Researcher: A tyrosine sits in a loop of our target, just ahead of two histidines and another pair of aromatic residues. The target is an HTH LytTR-type domain-containing protein from Paenibacillus alvei, and we start from a 94-residue minibinder.

Target sequence: MKITVSIDPSGEEGLIMISVKNVLYLEYEKSVNRVLVHTRYHHYFLPGPTKFWVTGLNNSGFFLRFVDRTNAVNLQNILRIDKTRKSITFKGSTKTCVISRRMLNQIVDEFMKIK

Starting binder: MSRRGRPLTRADRAGRRIFRVLARAIAYAESNDGTPEQVWRRAARVARRRGLLRVFTPRQRRRLRRRAIEMMRNGPPSVDAEEQFRYLAEAADD

This is the structural model for those sequences.
């Protein structure tokens, strides 16, 4: 499945299609009021709210989970969860995503079910 | 000496177009397991064919490559696209 994203917050630099399987995590970026779509080598932009995309993609066969109120991880791209640092590392990337204390156990449980 | 307020140069305009070419090359390579070096090689070939590299000397093109690869490995310097394409264009600064 592919989704259309912008390469800049306003869309001025144009739209491109990316494969959802390459999405590592979604991050709400307050400074530009956009959802950042993180991939291995880059980030792209979607309009919010993040919940719209999490719901829509999960109903399309993906496994996105909120790690806090506004950010969500793609379980299928997790390499490792560090419980002490409450952080997620991803396959093929140096990027990390922080998990809230409240969500940590749930994310670990769901990751282990899919692993 | 703020770069943010200065008018766009020829290098800035080329950097903007190279940024667009690079974004497409990244999206393609991520679906085909390309390395950052392979991404740059593909993007640079497109950029050269479109005349976008003419504002850069060979030394400046090596700096441009280094900056593009750094952005892929370590993340861009800002979420602001203008700051990102100006970062690429700075390869032409002396």
């Amino acid at each position: 499945m592919k989704i259309t994203v912008s390469i800049d917050p306003s869309g001025e630099e144009g739209l491109i299609m990316i494969s959802v399987k390459n999405v590592l995590y979604l991050e709400y970026e307050k400074s530009v009021n956009r959802v950042l779509v993180h991939t291995r080598y880059h980030h792209y932009f979607l309009p919010g709210p993040t919940k719209f995309w999490v719901t829509g993609l999960n109903n399309s066969g993906f496994f996105l989970r909120f790690v806090d109120r506004t950010n969500a991880v793609n379980l299928q791209n997790i390499l490792r969860i560090d419980k002490t640092r409450k952080s997620i590392t991803f396959k093929g990337s140096t990027k990390t995503c922080v998990i809230s204390r409240r969500m940590l156990n749930q994310i670990v449980d769901e990751f282990m079910k899919i692993k | 000496m703020s770069r943010r307020g200065r008018p766009l140069t020829r290098a800035d305009r080329a950097g903007r177009r190279i940024f667009r070419v690079l974004a497409r090359a990244i999206a393609y390579a991520e679906s085909n397991d390309g390395t950052p070096e392979q991404v740059w090689r593909r993007a640079a070939r497109v950029a050269r064919r479109r005349g976008l590299l003419r504002v850069f000397t060979p030394r400046q093109r090596r700096r441009l490559r280094r900056r593009a690869i750094e952005m892929m490995r370590n993340g861009p310097p800002s979420v602001d696209a203008e700051e990102q394409f100006r970062y690429l264009a700075e390869a032409a600064d002396d």

How do the two meet?

Modeller: All the structures and binding outcomes here come from prediction, not measurement. That tyrosine, the target's Y41, is held by the binder's E30, G34, P36 and M72. The binder's first helix also runs past the target's acidic E13, nonpolar I7 and I16, and polar N22. Each candidate is compared with the parent, the best design up to that point.

Researcher: Do P76Y and F85Y together make the association less stable?

Modeller: Yes, it is predicted to be less stable. The binder's loop proline packs against the target's H43, which tyrosine only grazes. In helix 4, position 85 loses its faint touch on the target's E13. Either change could be responsible, and neither is kept.

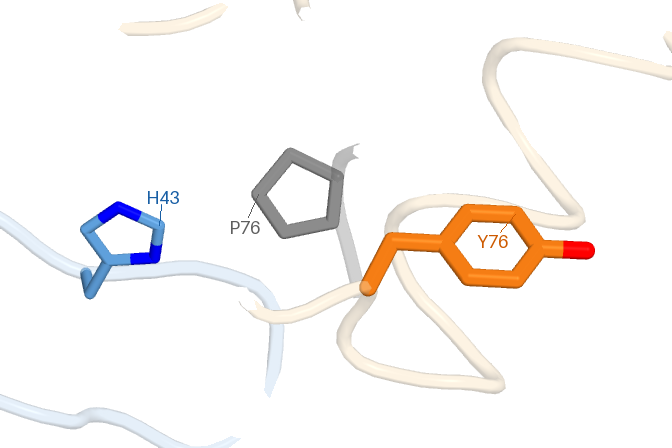
P76Y beside the target's H43, with the old side chain gray, the new one orange and target residues blue. Throughout, dashed lines are the polar contacts of just the one model drawn; the text counts only contacts that most of the models share.

Researcher: Would A23Y with M72W disrupt binding?

Modeller: Yes, severely: the prediction finds no reliable pose. In the parent, A23 on helix 1 rests against the target's I7, and M72 on helix 3 against its Y41. Two large rings may be more than these spaces can take.

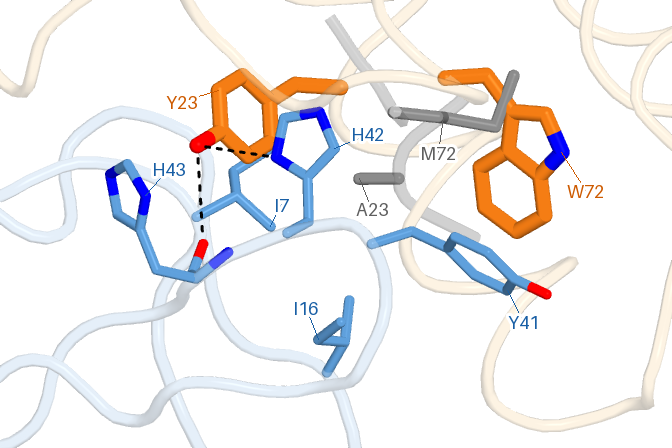
A23Y and M72W with the target's I7, Y41 and H42.

Researcher: Is binding gained or reduced with R24M and I26W?

Modeller: Greatly reduced in the model, which cannot place the binder with confidence. On helix 1, R24 had packed against the target's I16, and I26 against its H42. Lost charge or added bulk might be the cause.

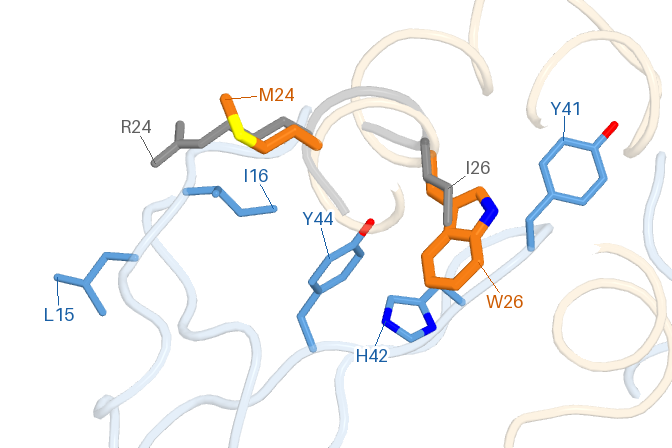
R24M and I26W near the target's I16 and H42.

Researcher: Do A23I and M71L destabilize the complex?

Modeller: No, the computed association becomes more stable. Alanine reached only the target's I7, whereas isoleucine also reaches H42 and Y44, plausibly filling a hydrophobic gap. Position 71, on helix 3, just brushes the target's Y41 either way. The contacts point to I23, though it is not tested alone. Both changes enter the parent.

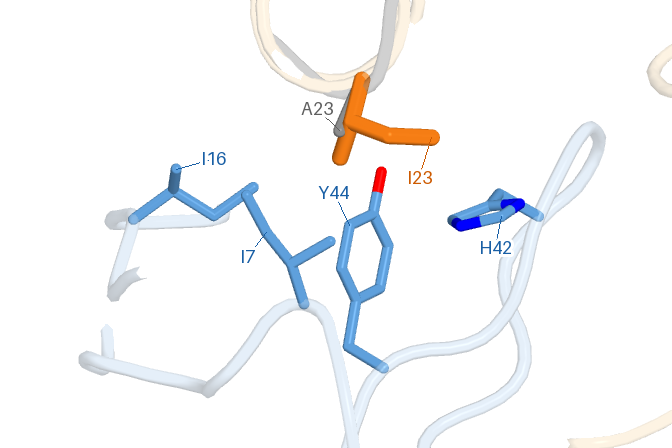
A23I among the target's I7, I16, H42 and Y44.

Researcher: Would I26L plus V79R disrupt binding?

Modeller: Yes, predicted binding falls sharply, with no dependable pose. The parent's loop residue V79 lies on the target's L36 and F45, a greasy surface that may suit arginine poorly. Leucine also alters the shape presented to the target's H42, so the blame is unclear.

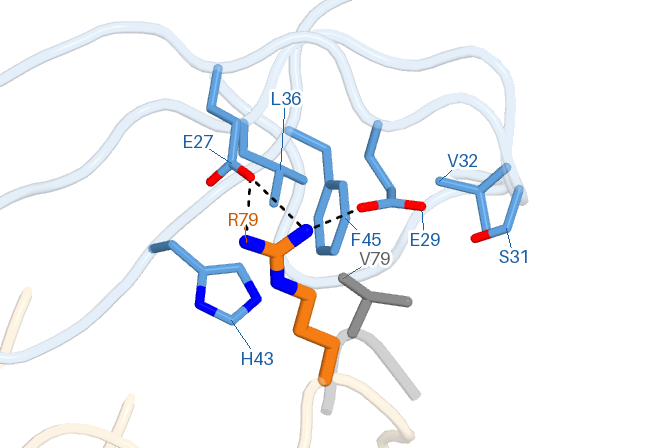
V79R near the target's E29, L36 and F45.

Researcher: Do we gain or lose binding with D33T and A81E?

Modeller: We are predicted to lose a great deal. The binder's loop residue D33 had only skimmed the target's R40, and threonine makes no lasting contact. On helix 4, E81 brings a negative charge close to the target's D8. Repulsion is a likely contributor, although the pair is not separated.

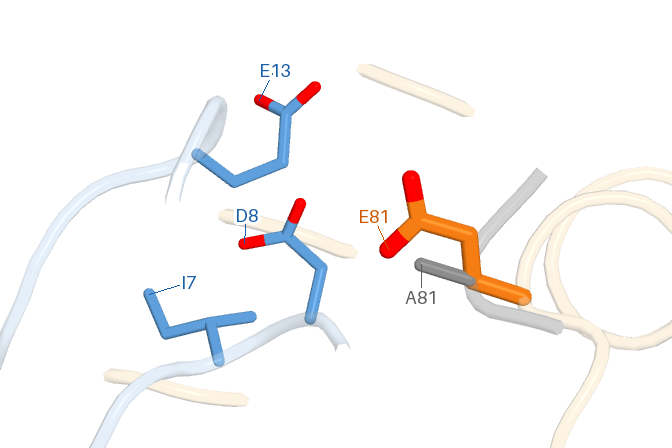
A81E beside the target's D8 and E13.

Researcher: Does V79P alone weaken the association?

Modeller: Yes, it is modelled as less stable. Proline keeps the target's F45 but loses L36, and the binder's R24 and S31 each give up a hydrogen bond. Its rigid ring may reposition the loop.

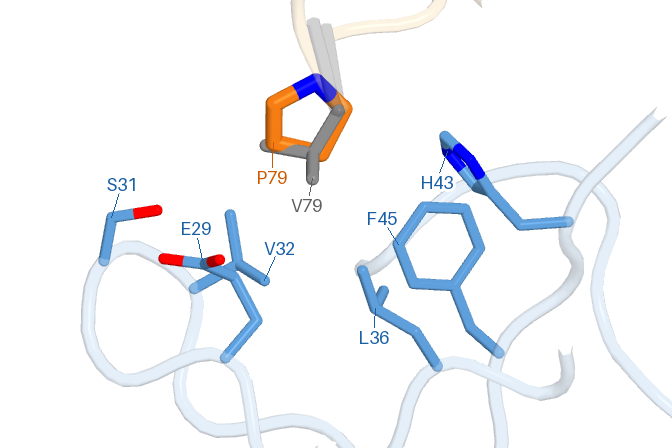
V79P with the target's L36, H43 and F45.

Researcher: Would E30Q with L71K disturb binding?

Modeller: Yes, heavily; no convincing complex is predicted. E30, on helix 1, packs against the target's Y41 and hydrogen-bonds to T39 and the backbone of R40 and Y41. Glutamine swaps an accepting oxygen for a donor group, which could upset that network. The new lysine may also contribute.

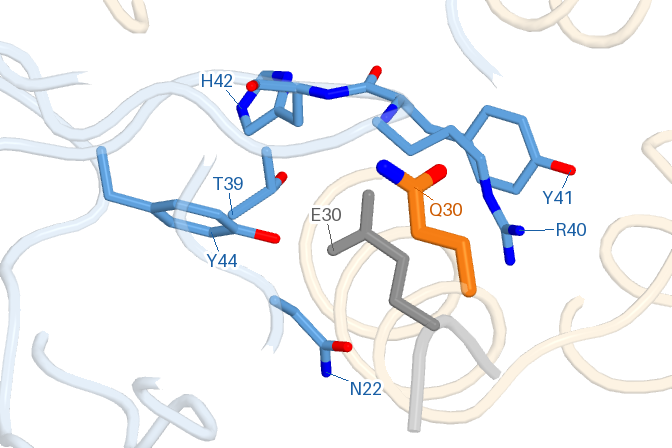
E30Q, laid onto the parent's pose, by the target's T39, R40 and Y41.

Researcher: Is binding gained or reduced with F19V?

Modeller: Reduced by a wide margin in the prediction. The phenylalanine on helix 1 packs against the target's I7, and valine seems too short to reach. The binder's I26 also leaves the target's H42, and S31 loses both its hydrogen bonds, suggesting that the ring helps seat the whole helix.

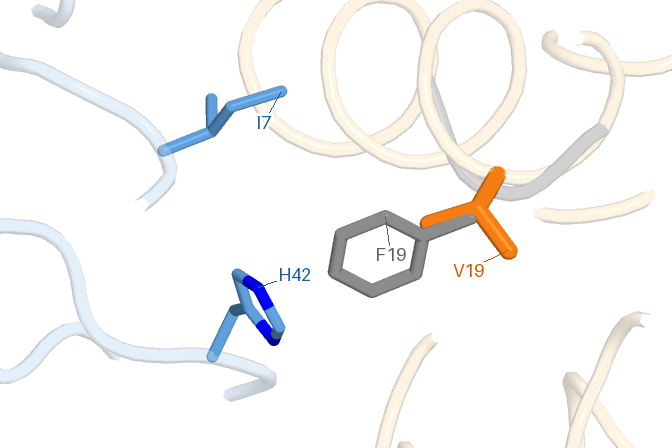
F19V near the target's I7 and H42.

Researcher: Do I23V and E30W make the complex less stable?

Modeller: Yes, far less, with no trustworthy pose computed. Valine offers less surface to the target's I7, H42 and Y44, while tryptophan cannot reproduce glutamate's hydrogen bonds to the Y41 loop. Either might be enough.

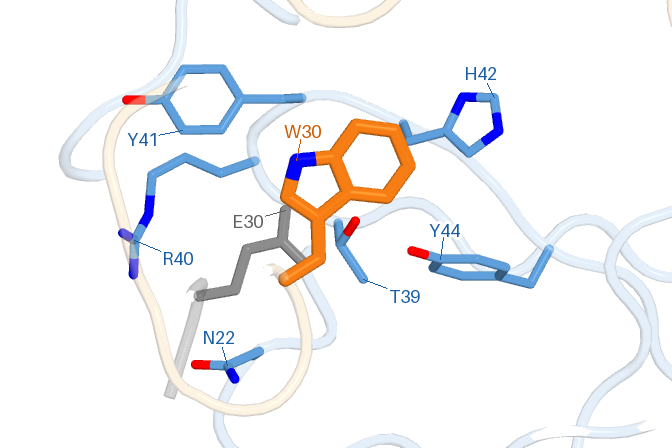
E30W with the target's T39, R40 and Y41.

Researcher: Would S31D disrupt binding?

Modeller: No, it enhances predicted binding. Serine, on helix 1, hydrogen-bonds to the target's S19 and N22. Aspartate keeps both bonds and adds a salt bridge to the target's K2, which probably explains the gain. D31 joins the parent.

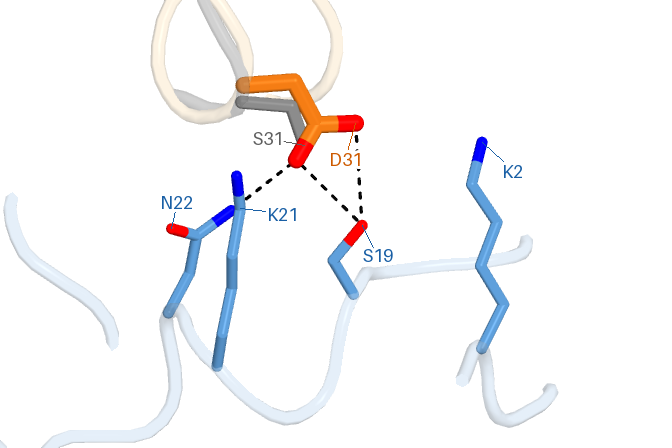
S31D among the target's K2, S19, K21 and N22.

Researcher: Is binding gained or reduced with I23L and V79A?

Modeller: The model has it much reduced. Leucine keeps the target's I7 and H42 but misses Y44, and alanine keeps F45 but misses L36. The binder's F19 also comes off I7. Thinner packing in several places is the likely cost.

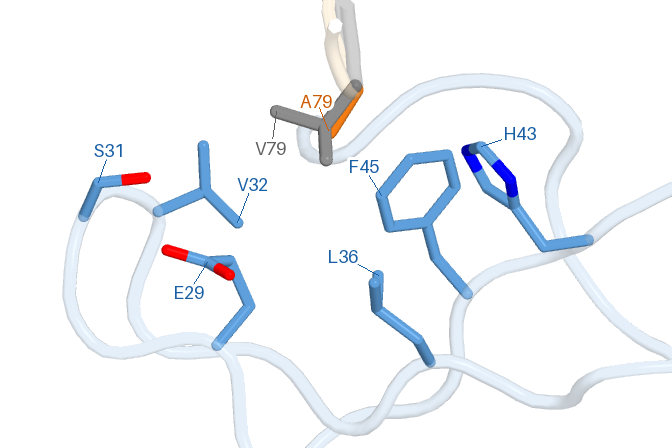
V79A near the target's L36 and F45.

Researcher: Does E30R by itself destabilize the association?

Modeller: Yes, so much that the prediction settles on no clear pose. Arginine is longer, positive and a hydrogen-bond donor, presumably a poor match for the target's T39 and loop backbone, where glutamate can accept bonds. Here the damage belongs to position 30 alone.

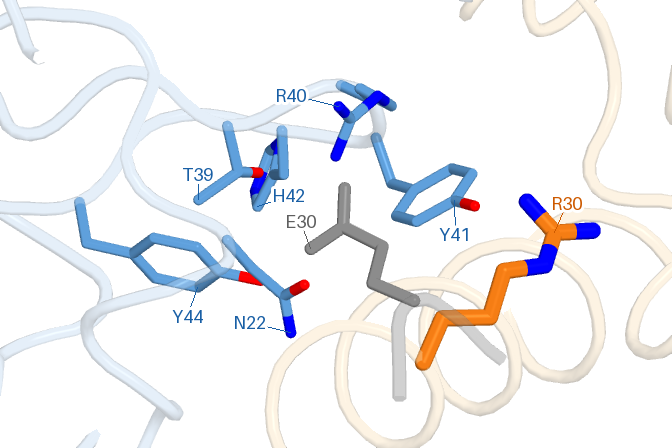
E30R beside the target's T39, R40 and Y41.

Researcher: Would R16T interfere with binding?

Modeller: Yes, binding is expected to weaken. R16, on helix 1, forms a salt bridge with the target's E13, which threonine hardly reaches. The binder's E82 also ends up near E13, so an attraction seems to give way to a repulsion.

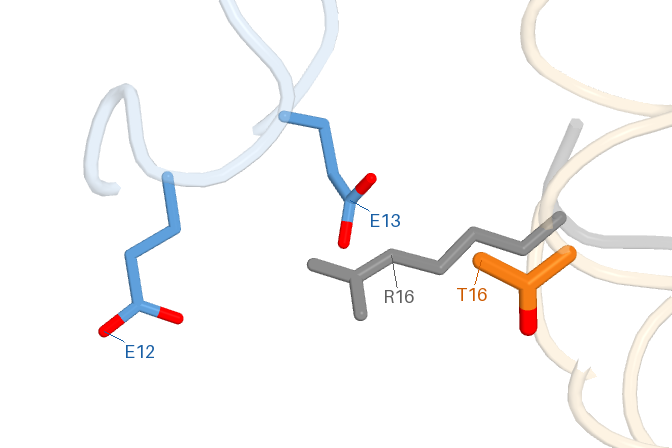
R16T near the target's E12 and E13.

Researcher: Do we gain or lose with R16W and D31T?

Modeller: Predicted binding drops steeply. Tryptophan packs against the target's E13 but cannot pair with its charge. Threonine gives up the bridge to the target's K2 and the hydrogen bonds to S19 and N22. New polar contacts from the binder's D33 and Q84 apparently do not compensate.

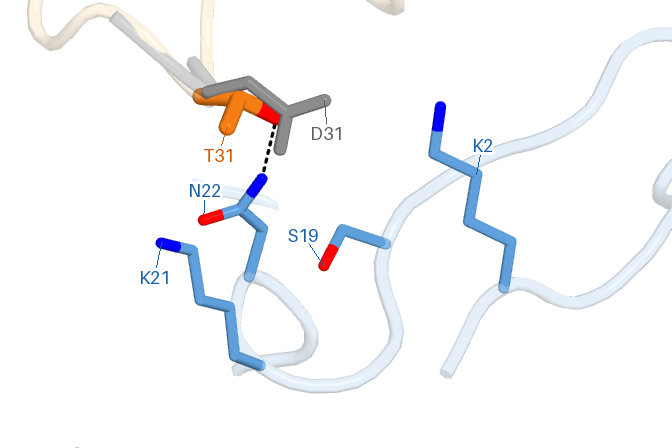
D31T with the target's K2, S19, K21 and N22.

Researcher: Do L71M and V79I make the association less stable?

Modeller: No, it is predicted to become more stable. The restored methionine still only grazes the target's Y41. I79 trades the target's L36 and F45 for E29 and H43, and its backbone hydrogen-bonds to H43. The binder's R20 also gains a bond to the target's E12 backbone. A better-seated loop is a reasonable reading, though V79I is not isolated. Both changes carry forward.

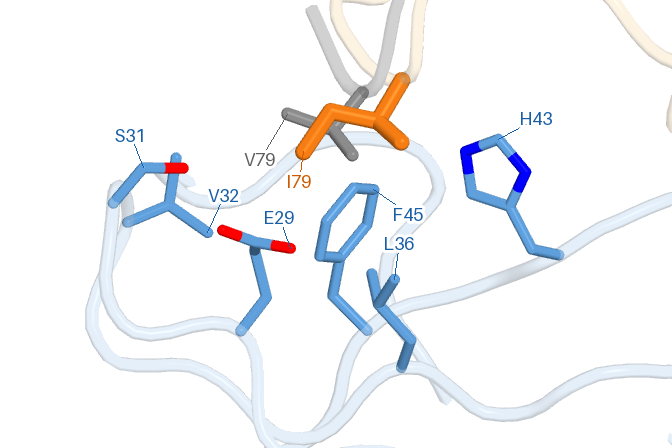
V79I among the target's E29, L36, H43 and F45.

Researcher: Would F19Y with R59A disrupt binding?

Modeller: No, predicted binding looks undisturbed. Tyrosine packs against the target's I7 as phenylalanine does, consistent with a need for a large ring. Position 59, on helix 3, has no lasting target contact either way. The parent stays as it is.

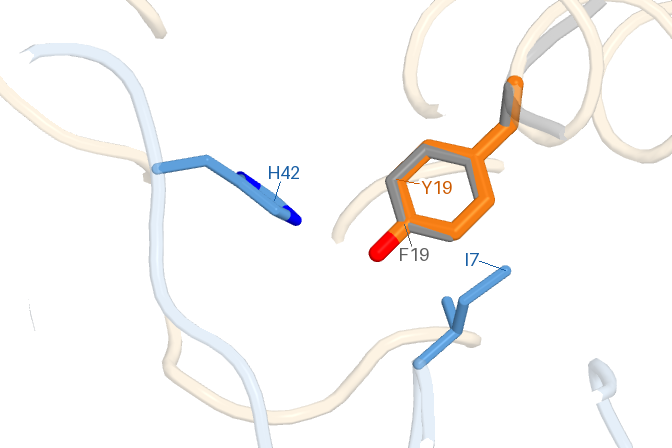
F19Y beside the target's I7 and H42.

Researcher: Is binding gained or reduced with I23L and I26W?

Modeller: Strongly reduced, according to the model. Tryptophan touches the target's Y41 as well as H42, but leucine again misses Y44, and the binder's F19 again leaves I7. Both L23 candidates share those losses, hinting that isoleucine's branching matters, though each carries a second change.

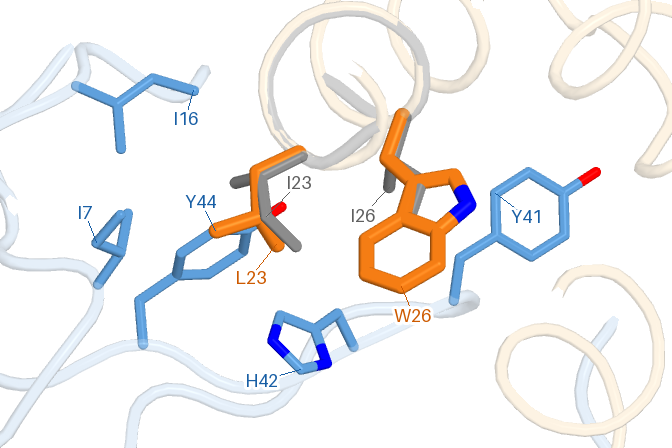
I23L and I26W with the target's I7, Y41, H42 and Y44.

Researcher: Do R20N and F85N make the complex less stable?

Modeller: Yes, much less stable in the prediction. On helix 1, N20 hydrogen-bonds to the target's E13 but gives up arginine's salt bridge and its bond to the E12 backbone. N85 makes no lasting contact, and the binder's I79 loses its bond to the target's H43. Lost charge may matter, but so may removing a ring from helix 4.

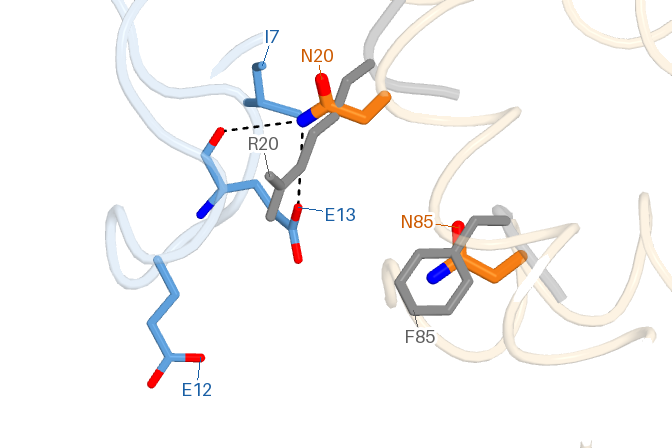
R20N and F85N with the target's I7, E12 and E13.

Researcher: Which design comes out best overall?

Modeller: The one carrying A23I, S31D and V79I, with M71 back as it began. It has a confidently modelled interface and far better predicted binding than the start.

Final binder: MSRRGRPLTRADRAGRRIFRVLIRAIAYAEDNDGTPEQVWRRAARVARRRGLLRVFTPRQRRRLRRRAIEMMRNGPPSIDAEEQFRYLAEAADD

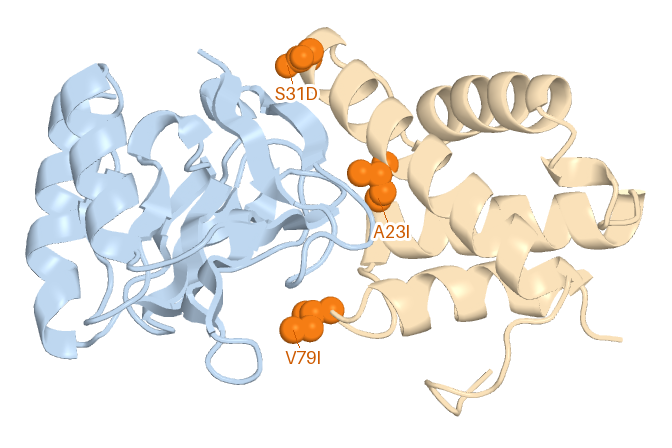
The final complex, with the target pale blue, the binder pale orange and side chains that differ from the start as orange spheres.

Researcher: What does this target want from a binder?

Modeller: The predictions favor a first helix with a nonpolar middle and charged ends. At one end, the binder's R16 and R20 pair with the target's E13. In the middle, an aromatic ring at 19 covers the target's I7, while isoleucines at 23 and 26 pack against H42, with I23 also reaching I7 and Y44. At the other end, the binder's E30 grips the Y41 loop, and D31 engages the target's K2, S19 and N22. Outside that helix, the predictions favor keeping G34, P36 and M72 around the target's Y41, and placing isoleucine at 79 against its E29 and H43.

They argue against shrinking the binder's position 19, removing the charge at 16, putting arginine at 30 or using proline at 79. With less certainty, since these came in pairs, they also discourage other replacements for E30, large rings at 23, 26 or 72, leucine at 23, and an acidic side chain facing the target's D8.